Biochemist: The target is an archaeal YutG/PgpA domain-containing protein.

Target sequence: MKDIVEVLRDEGITVDDIVATALELYVPHPGVETREKADAVFRRELNIALSDPNLALLIYAGILLEERGRMKMLPNLRGEDYERDLTYLIADEVLGMSIAKYIGGYKGTFEYVRYDKAKPGILSRLGPFMDDVIGGLIGGVSSNMYTRAGFS

Starting minibinder: GEEEIEELIDELAEIVLEKAGVEEDDEKYEEHKDDIKEVFRFFAVMDLSDEEEVQEMIDDLSEYIENYMR

The two are predicted to dock like this:
Amino acid sequence: MKDIVEVLRDEGITVDDIVATALELYVPHPGVETREKADAVFRRELNIALSDPNLALLIYAGILLEERGRMKMLPNLRGEDYERDLTYLIADEVLGMSIAKYIGGYKGTFEYVRYDKAKPGILSRLGPFMDDVIGGLIGGVSSNMYTRAGFS
Amino acid sequence: GEEEIEELIDELAEIVLEKAGVEEDDEKYEEHKDDIKEVFRFFAVMDLSDEEEVQEMIDDLSEYIENYMR
């Protein structure tokens, strides 16, 4: 059985890329006082999130949408509009925000906004669906990193 | 209209910051306010008239900011 981590890697997105991106905006705090501790806690929370089949399916939906968008095969959308980041087209943002909220609740959506504005690391290189999907994943997991840093 | 919704979003963001203990002269005030407004702006698409849901948003965001983002 191929898991979502393998699927993401086949799309050029590695766990290391996700972690490095998340840590660009990490804020030192008790339980994650150093980058090394933040790395460990983020990876733990990321593994928990990626083990959830509901999240894996939401990420996979983003992968399929991105692939079909690149092929100019999305319904109700002109082929060139896919890459233009049109202000009236918010489906990618809805998907990303829903992922963030699913993982971390409203604190996850707050972190998602932070990452979406700065677009650190791989977020500046991903297509319109996947930058929101990975941004939502990072936002949700980052919010849990801080609040669950003391969990054992 | 859209101006009325934006005014509500601005007021909600100020309420979150007040509850989080972030003062107007804090260096992070405007940055956090903009981020909080983006959260509320997104959910305005869904409808902010649900007072219980809005209160949950205020409580969750203010607690997170107070404890982890100050």

Structural biologist: The effect of each mutation is inferred from a predicted complex, so structures and outcomes alike are computed rather than measured.

Biochemist: What does M69R do to the binder?

Structural biologist: Predicted affinity is about the same, so the parent sequence stays. In the binder's tail, methionine lies against target V27, F110 and R114. Arginine gives up F110, reaches Y146 and forms a salt bridge with E111, but it also puts a positive charge beside R114. The gains and costs may cancel.

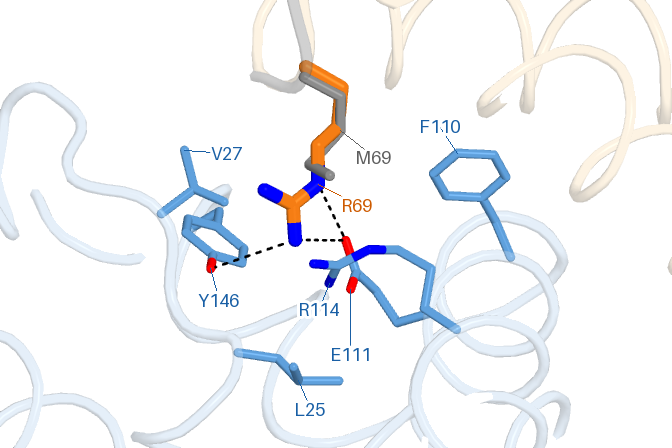
M69R near target V27, F110, E111, R114 and Y146, with the old side chain gray, the new one orange and target residues blue. Only one of the repeated predictions is pictured each time, with dashes for its possible hydrogen bonds; a bond that most other predictions lack is treated as absent in the text.

Biochemist: What about D35I+I36L+V45R, in the binder's second helix?

Structural biologist: Computed binding goes up, and this mutant becomes the parent sequence. I35 loses the aspartate's salt bridge with target K117 but rests against F110, V113, R114 and K117, while binder E38 now pairs with K117 and comes near D116. L36 keeps the contact with F110, and R45 reaches target I90, which valine only grazes. A nonpolar side chain plausibly suits the patch around F110, though no single mutation can take the credit.

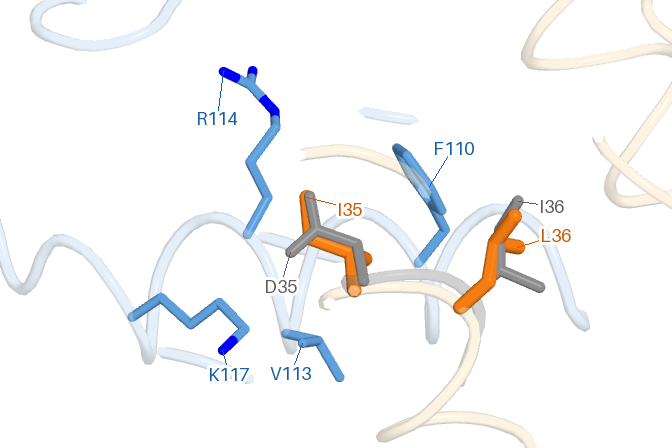
D35I and I36L beside target F110, V113, R114 and K117.

Biochemist: And Y64L, in the third helix?

Structural biologist: The modelled interaction gets weaker, so tyrosine stays. Its ring spans target K107, F110, E111, S143, Y146 and T147, and it hydrogen-bonds to E111. Leucine retains only K107 and F110, and binder Y68 loses H29 and T147 as well. A new salt bridge from binder E63 to K107 apparently cannot compensate.

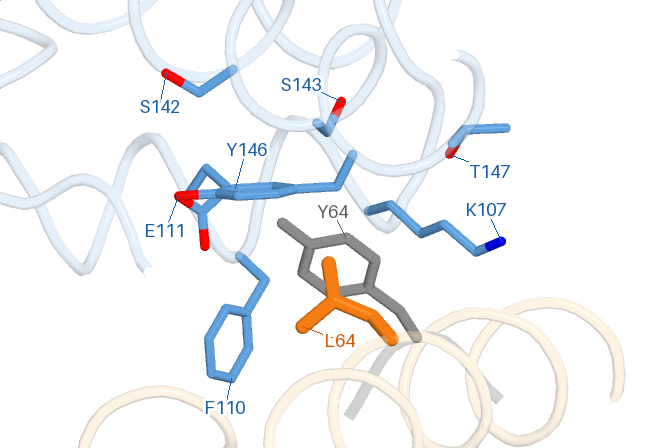
Y64L among target K107, F110, E111, S143, Y146 and T147.

Biochemist: How does F42E compare with the parent sequence?

Structural biologist: Computed binding holds about level, and the mutation is not kept. In the second helix, phenylalanine covers target E93, V94 and M97. Glutamate keeps only M97 and sits near the like charge of E93. That looks unfavorable, so the contacts don't explain why it is tolerated.

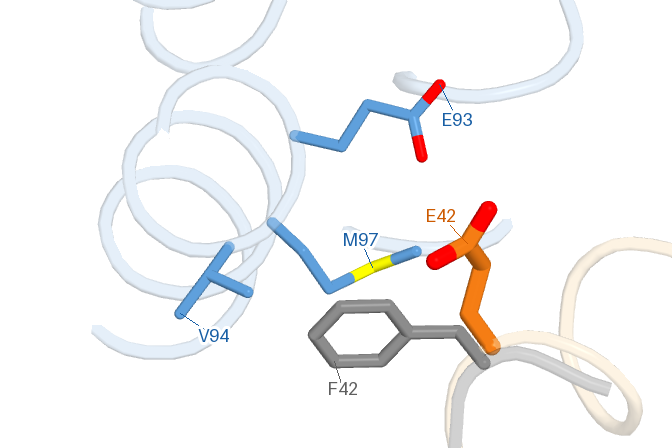
F42E facing target E93, V94 and M97.

Biochemist: What happens with M57R?

Structural biologist: Predicted affinity is much lower, and methionine stays. Both side chains touch target Y106 from the third helix, but with arginine, binder E53 no longer packs against that ring and binder F43 loses M97. A charged group may fit poorly here and unsettle its neighbors.

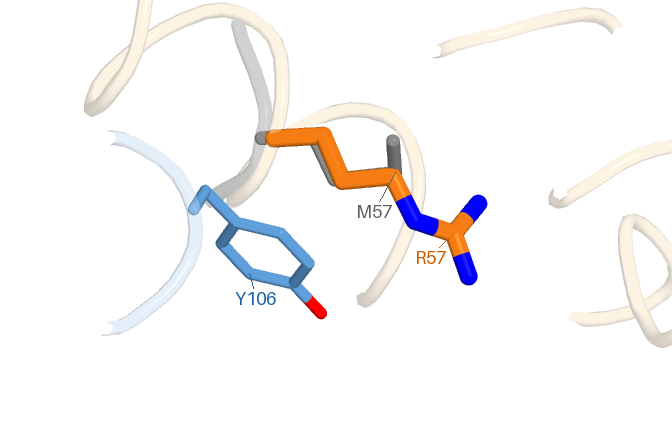
M57R next to target Y106.

Biochemist: What comes of F42S+R45K+L61K?

Structural biologist: Computed binding goes down sharply, and the mutant is dropped. In the parent sequence, F42 and R45 meet the target stretch from I90 to M97, while L61, in the third helix, lies against Y106 and F110. The mutant has no reliable predicted placement, so its contacts cannot be read. Lysine against those aromatic rings is a plausible cost, but the mutations aren't separated.

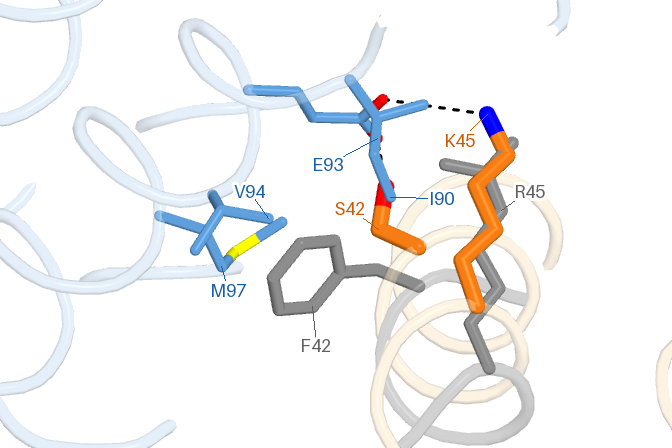
F42S and R45K with target I90, E93, V94 and M97.

Biochemist: And E53R+Y68F, both in the third helix?

Structural biologist: The modelled interaction gets weaker, and neither is kept. E53 packs against target Y106 and hydrogen-bonds to it, whereas arginine hardly reaches it. F68 keeps Y146 and T147 but, lacking the hydroxyl, no longer meets H29. Either loss could matter.

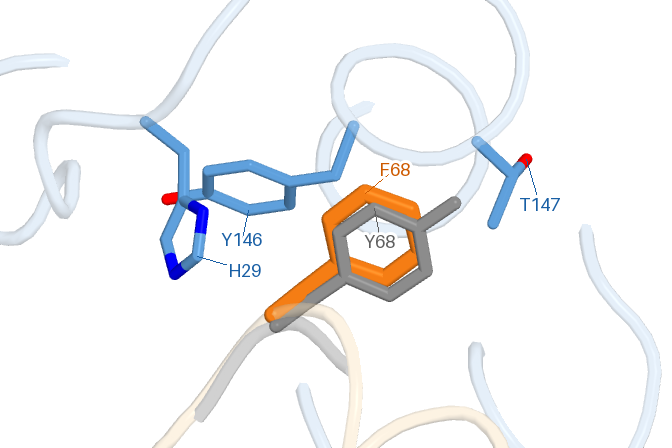
Y68F beside target H29, Y146 and T147.

Biochemist: What does D60E do?

Structural biologist: Predicted affinity is essentially unchanged, so aspartate stays. Both acids lie against target Y106 from the third helix, and the longer glutamate adds a hydrogen bond to its backbone. That bond may do little more than replace one to water.

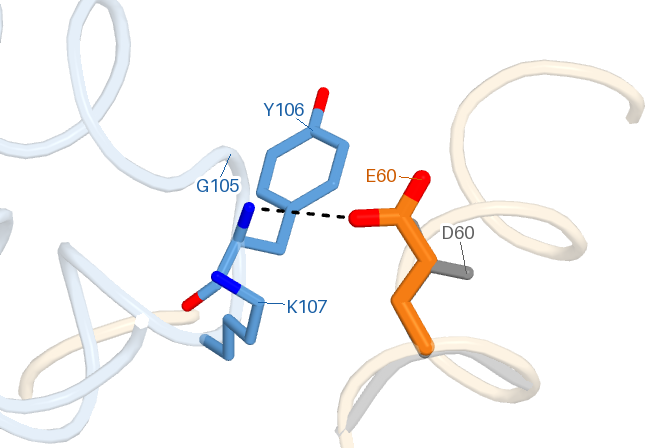
D60E near target G105, Y106 and K107.

Biochemist: How about L61A?

Structural biologist: Computed binding goes down, and leucine is retained. It bridges target Y106 and F110, while alanine makes no lasting contact with the target. Binder M69 also loses F110. Nonpolar bulk between these rings appears to help.

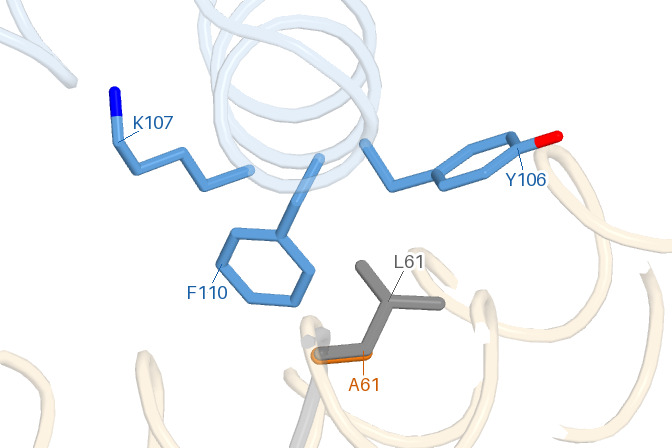
L61A with target Y106, K107 and F110.

Biochemist: What is the result of E38D+M57Q+Y68L?

Structural biologist: Predicted affinity is lower, so the parent sequence stands. In the second helix, D38 preserves the salt bridge with target K117, and in the third, Q57 still touches Y106. L68 keeps Y146 but loses H29 and T147. Binder N67 gains a hydrogen bond to H29, but binder V39 loses T109, and F43 loses M97 and K101. The reduced packing may be responsible, though it can't be pinned on one mutation.

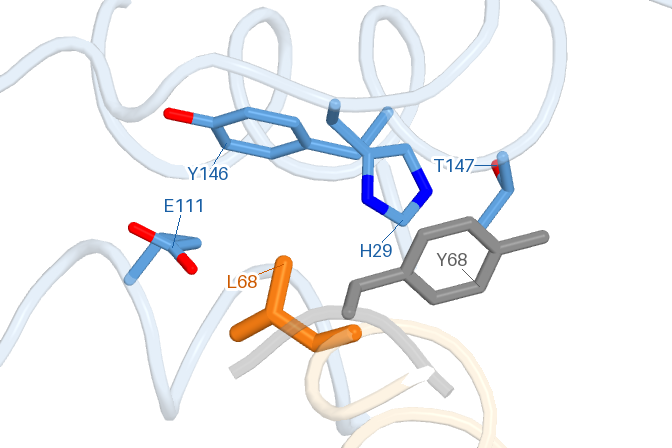
Y68L near target H29, E111, Y146 and T147.

Biochemist: And E24P+E38G?

Structural biologist: The modelled interaction gets stronger, making this the new parent sequence. Position 24 is in a binder loop and has no steady target contact with either residue. Glycine at 38 gives up the K117 salt bridge and most contact with V113, but also removes a negative charge near target D116. Relief of that repulsion or a stiffer loop from proline might help, but the contacts don't settle it.

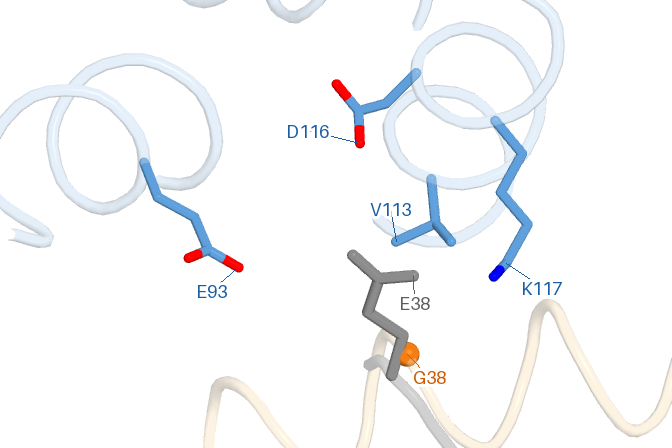
E38G near target E93, V113, D116 and K117.

Biochemist: How does L36F+F42M+Y64V fare?

Structural biologist: Predicted affinity is far lower, and none is carried forward. F36 still meets target F110, but M42 keeps only M97, and V64 only F110, with no hydrogen bond to E111. Binder L61 and I65 also lose F110. Given Y64L, I suspect the missing tyrosine, although the other mutations may contribute.

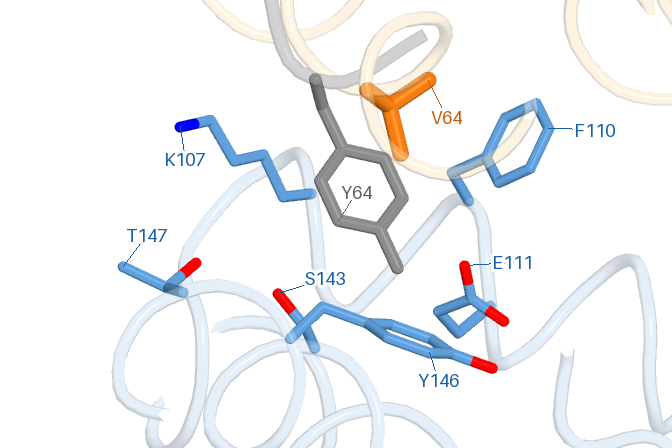
Y64V among target K107, F110, E111, S143, Y146 and T147.

Biochemist: What about E53W?

Structural biologist: The modelled interaction gets much weaker, so glutamate stays. Tryptophan still hydrogen-bonds to target Y106 but no longer packs against it. That small change hardly explains so large a drop. The site may prefer an acid or dislike bulk, and either would also fit the mutant containing E53R.

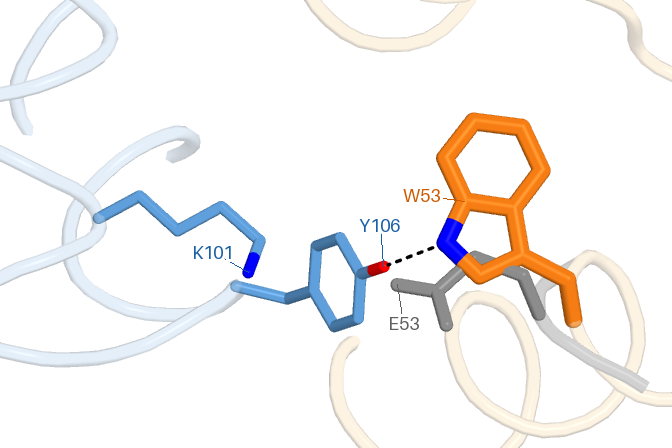
E53W beside target K101 and Y106.

Biochemist: And Y64Q?

Structural biologist: Computed binding goes down steeply, and the mutation is discarded. Glutamine keeps the hydrogen bond to target E111 and touches K107 and F110, but it loses S143, Y146 and T147. Binder D60 also comes away from Y106. Together with leucine, this suggests that the site needs the broad ring, and that neither nonpolar character nor a hydrogen bond is enough alone.

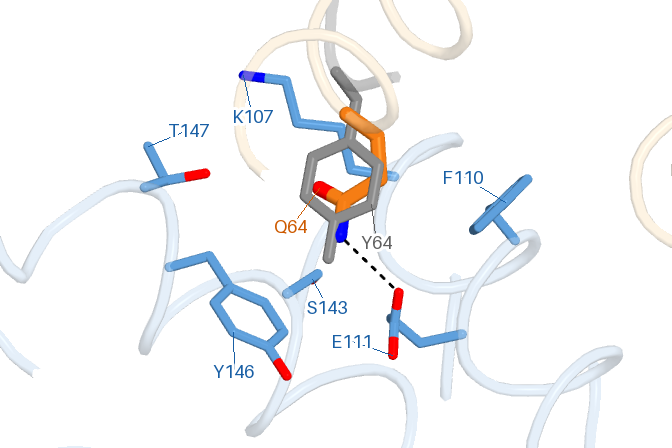
Y64Q among target K107, F110, E111, S143, Y146 and T147.

Biochemist: What does F43H do?

Structural biologist: Predicted affinity is lower, so phenylalanine remains. From the second helix it nestles among target M97, K101, Y106 and T109, whereas histidine holds no steady contact with the target. The smaller, more polar ring probably suits this largely nonpolar surface less well.

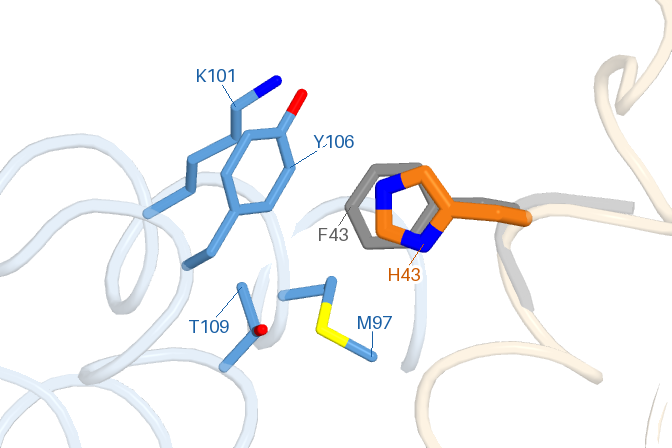
F43H facing target M97, K101, Y106 and T109.

Biochemist: What happens with D47G?

Structural biologist: Computed binding goes up, and the mutation joins the parent sequence. Neither residue has a steady target contact from this loop after the second helix. Neighboring binder M46 gains target V94, although F43 loses M97 and E53 stops packing against Y106. Glycine may let the loop settle differently, so the benefit is probably indirect.

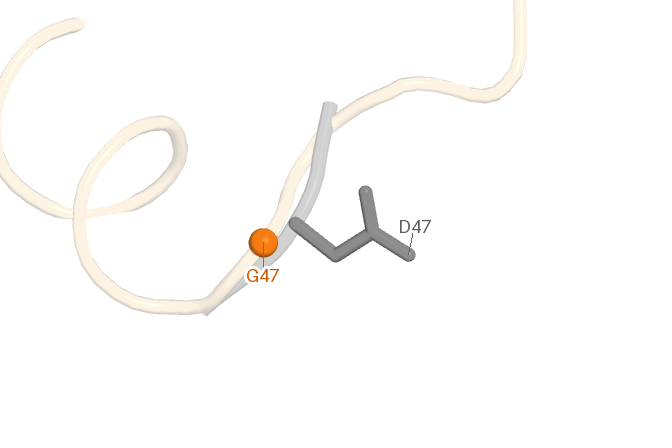
D47G, with no target residue close enough to be drawn.

Biochemist: And I65L+N67H, in the third helix?

Structural biologist: The modelled interaction is about as strong as before, and the parent sequence stays. Leucine meets target F110 as isoleucine does, and histidine, like asparagine, only brushes H29. Binder M69 loses V27, with no evident cost.

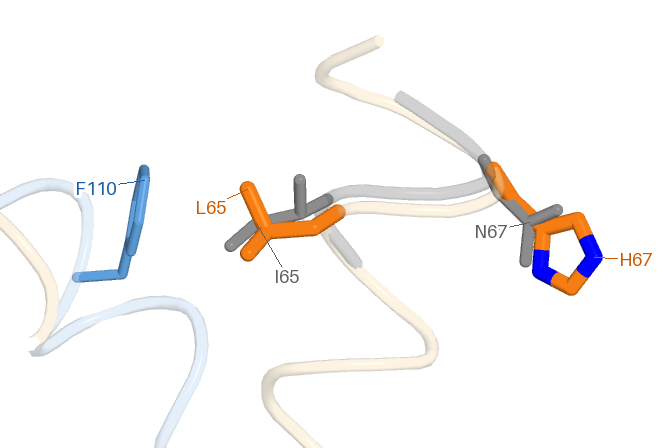
I65L and N67H with target F110.

Biochemist: Which design is best overall?

Structural biologist: The one carrying E24P+D35I+I36L+E38G+V45R+D47G. Its predicted affinity is far higher than the starting binder's, and its interface is modelled with confidence.

Its sequence is: GEEEIEELIDELAEIVLEKAGVEPDDEKYEEHKDILKGVFRFFARMGLSDEEEVQEMIDDLSEYIENYMR

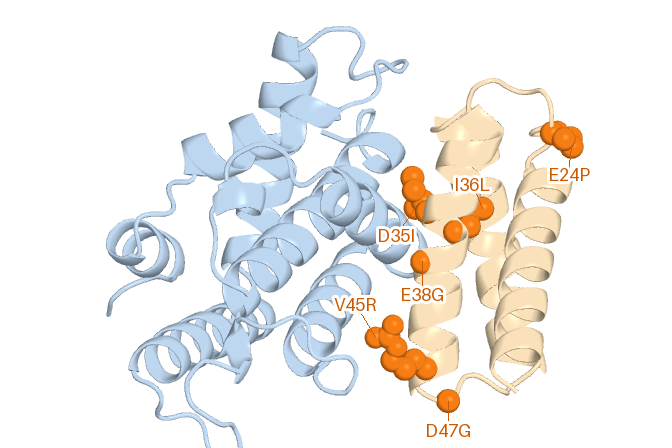
The final complex, with the target pale blue, the binder pale orange and side chains that differ from the start as orange spheres.

Biochemist: So what does this target want from a binder?

Structural biologist: The predictions favor nonpolar packing around target Y106 and F110. The clearest preferences in the binder are tyrosine at 64, reaching from F110 to Y146 and bonding to E111, phenylalanine at 43, and a leucine-sized side chain at 61. Around Y106 they also favor methionine at 57 and glutamate at 53.

With less certainty, since these change only in combination, they favor aliphatic residues at 35 and 36 against F110, tyrosine at 68, and arginine at 45, which touches I90 and pairs with E93 in the final design. Glycine is favored in the loop at 47, and glycine at 38 together with proline at 24. Positions 42, 60 and 69 each tolerate the single substitution tried.

The changes to avoid, by these predictions, are shrinking 61 or 64, histidine at 43, arginine at 57 and tryptophan at 53. An added salt bridge or hydrogen bond does not by itself raise predicted affinity, so preserving the packing comes first.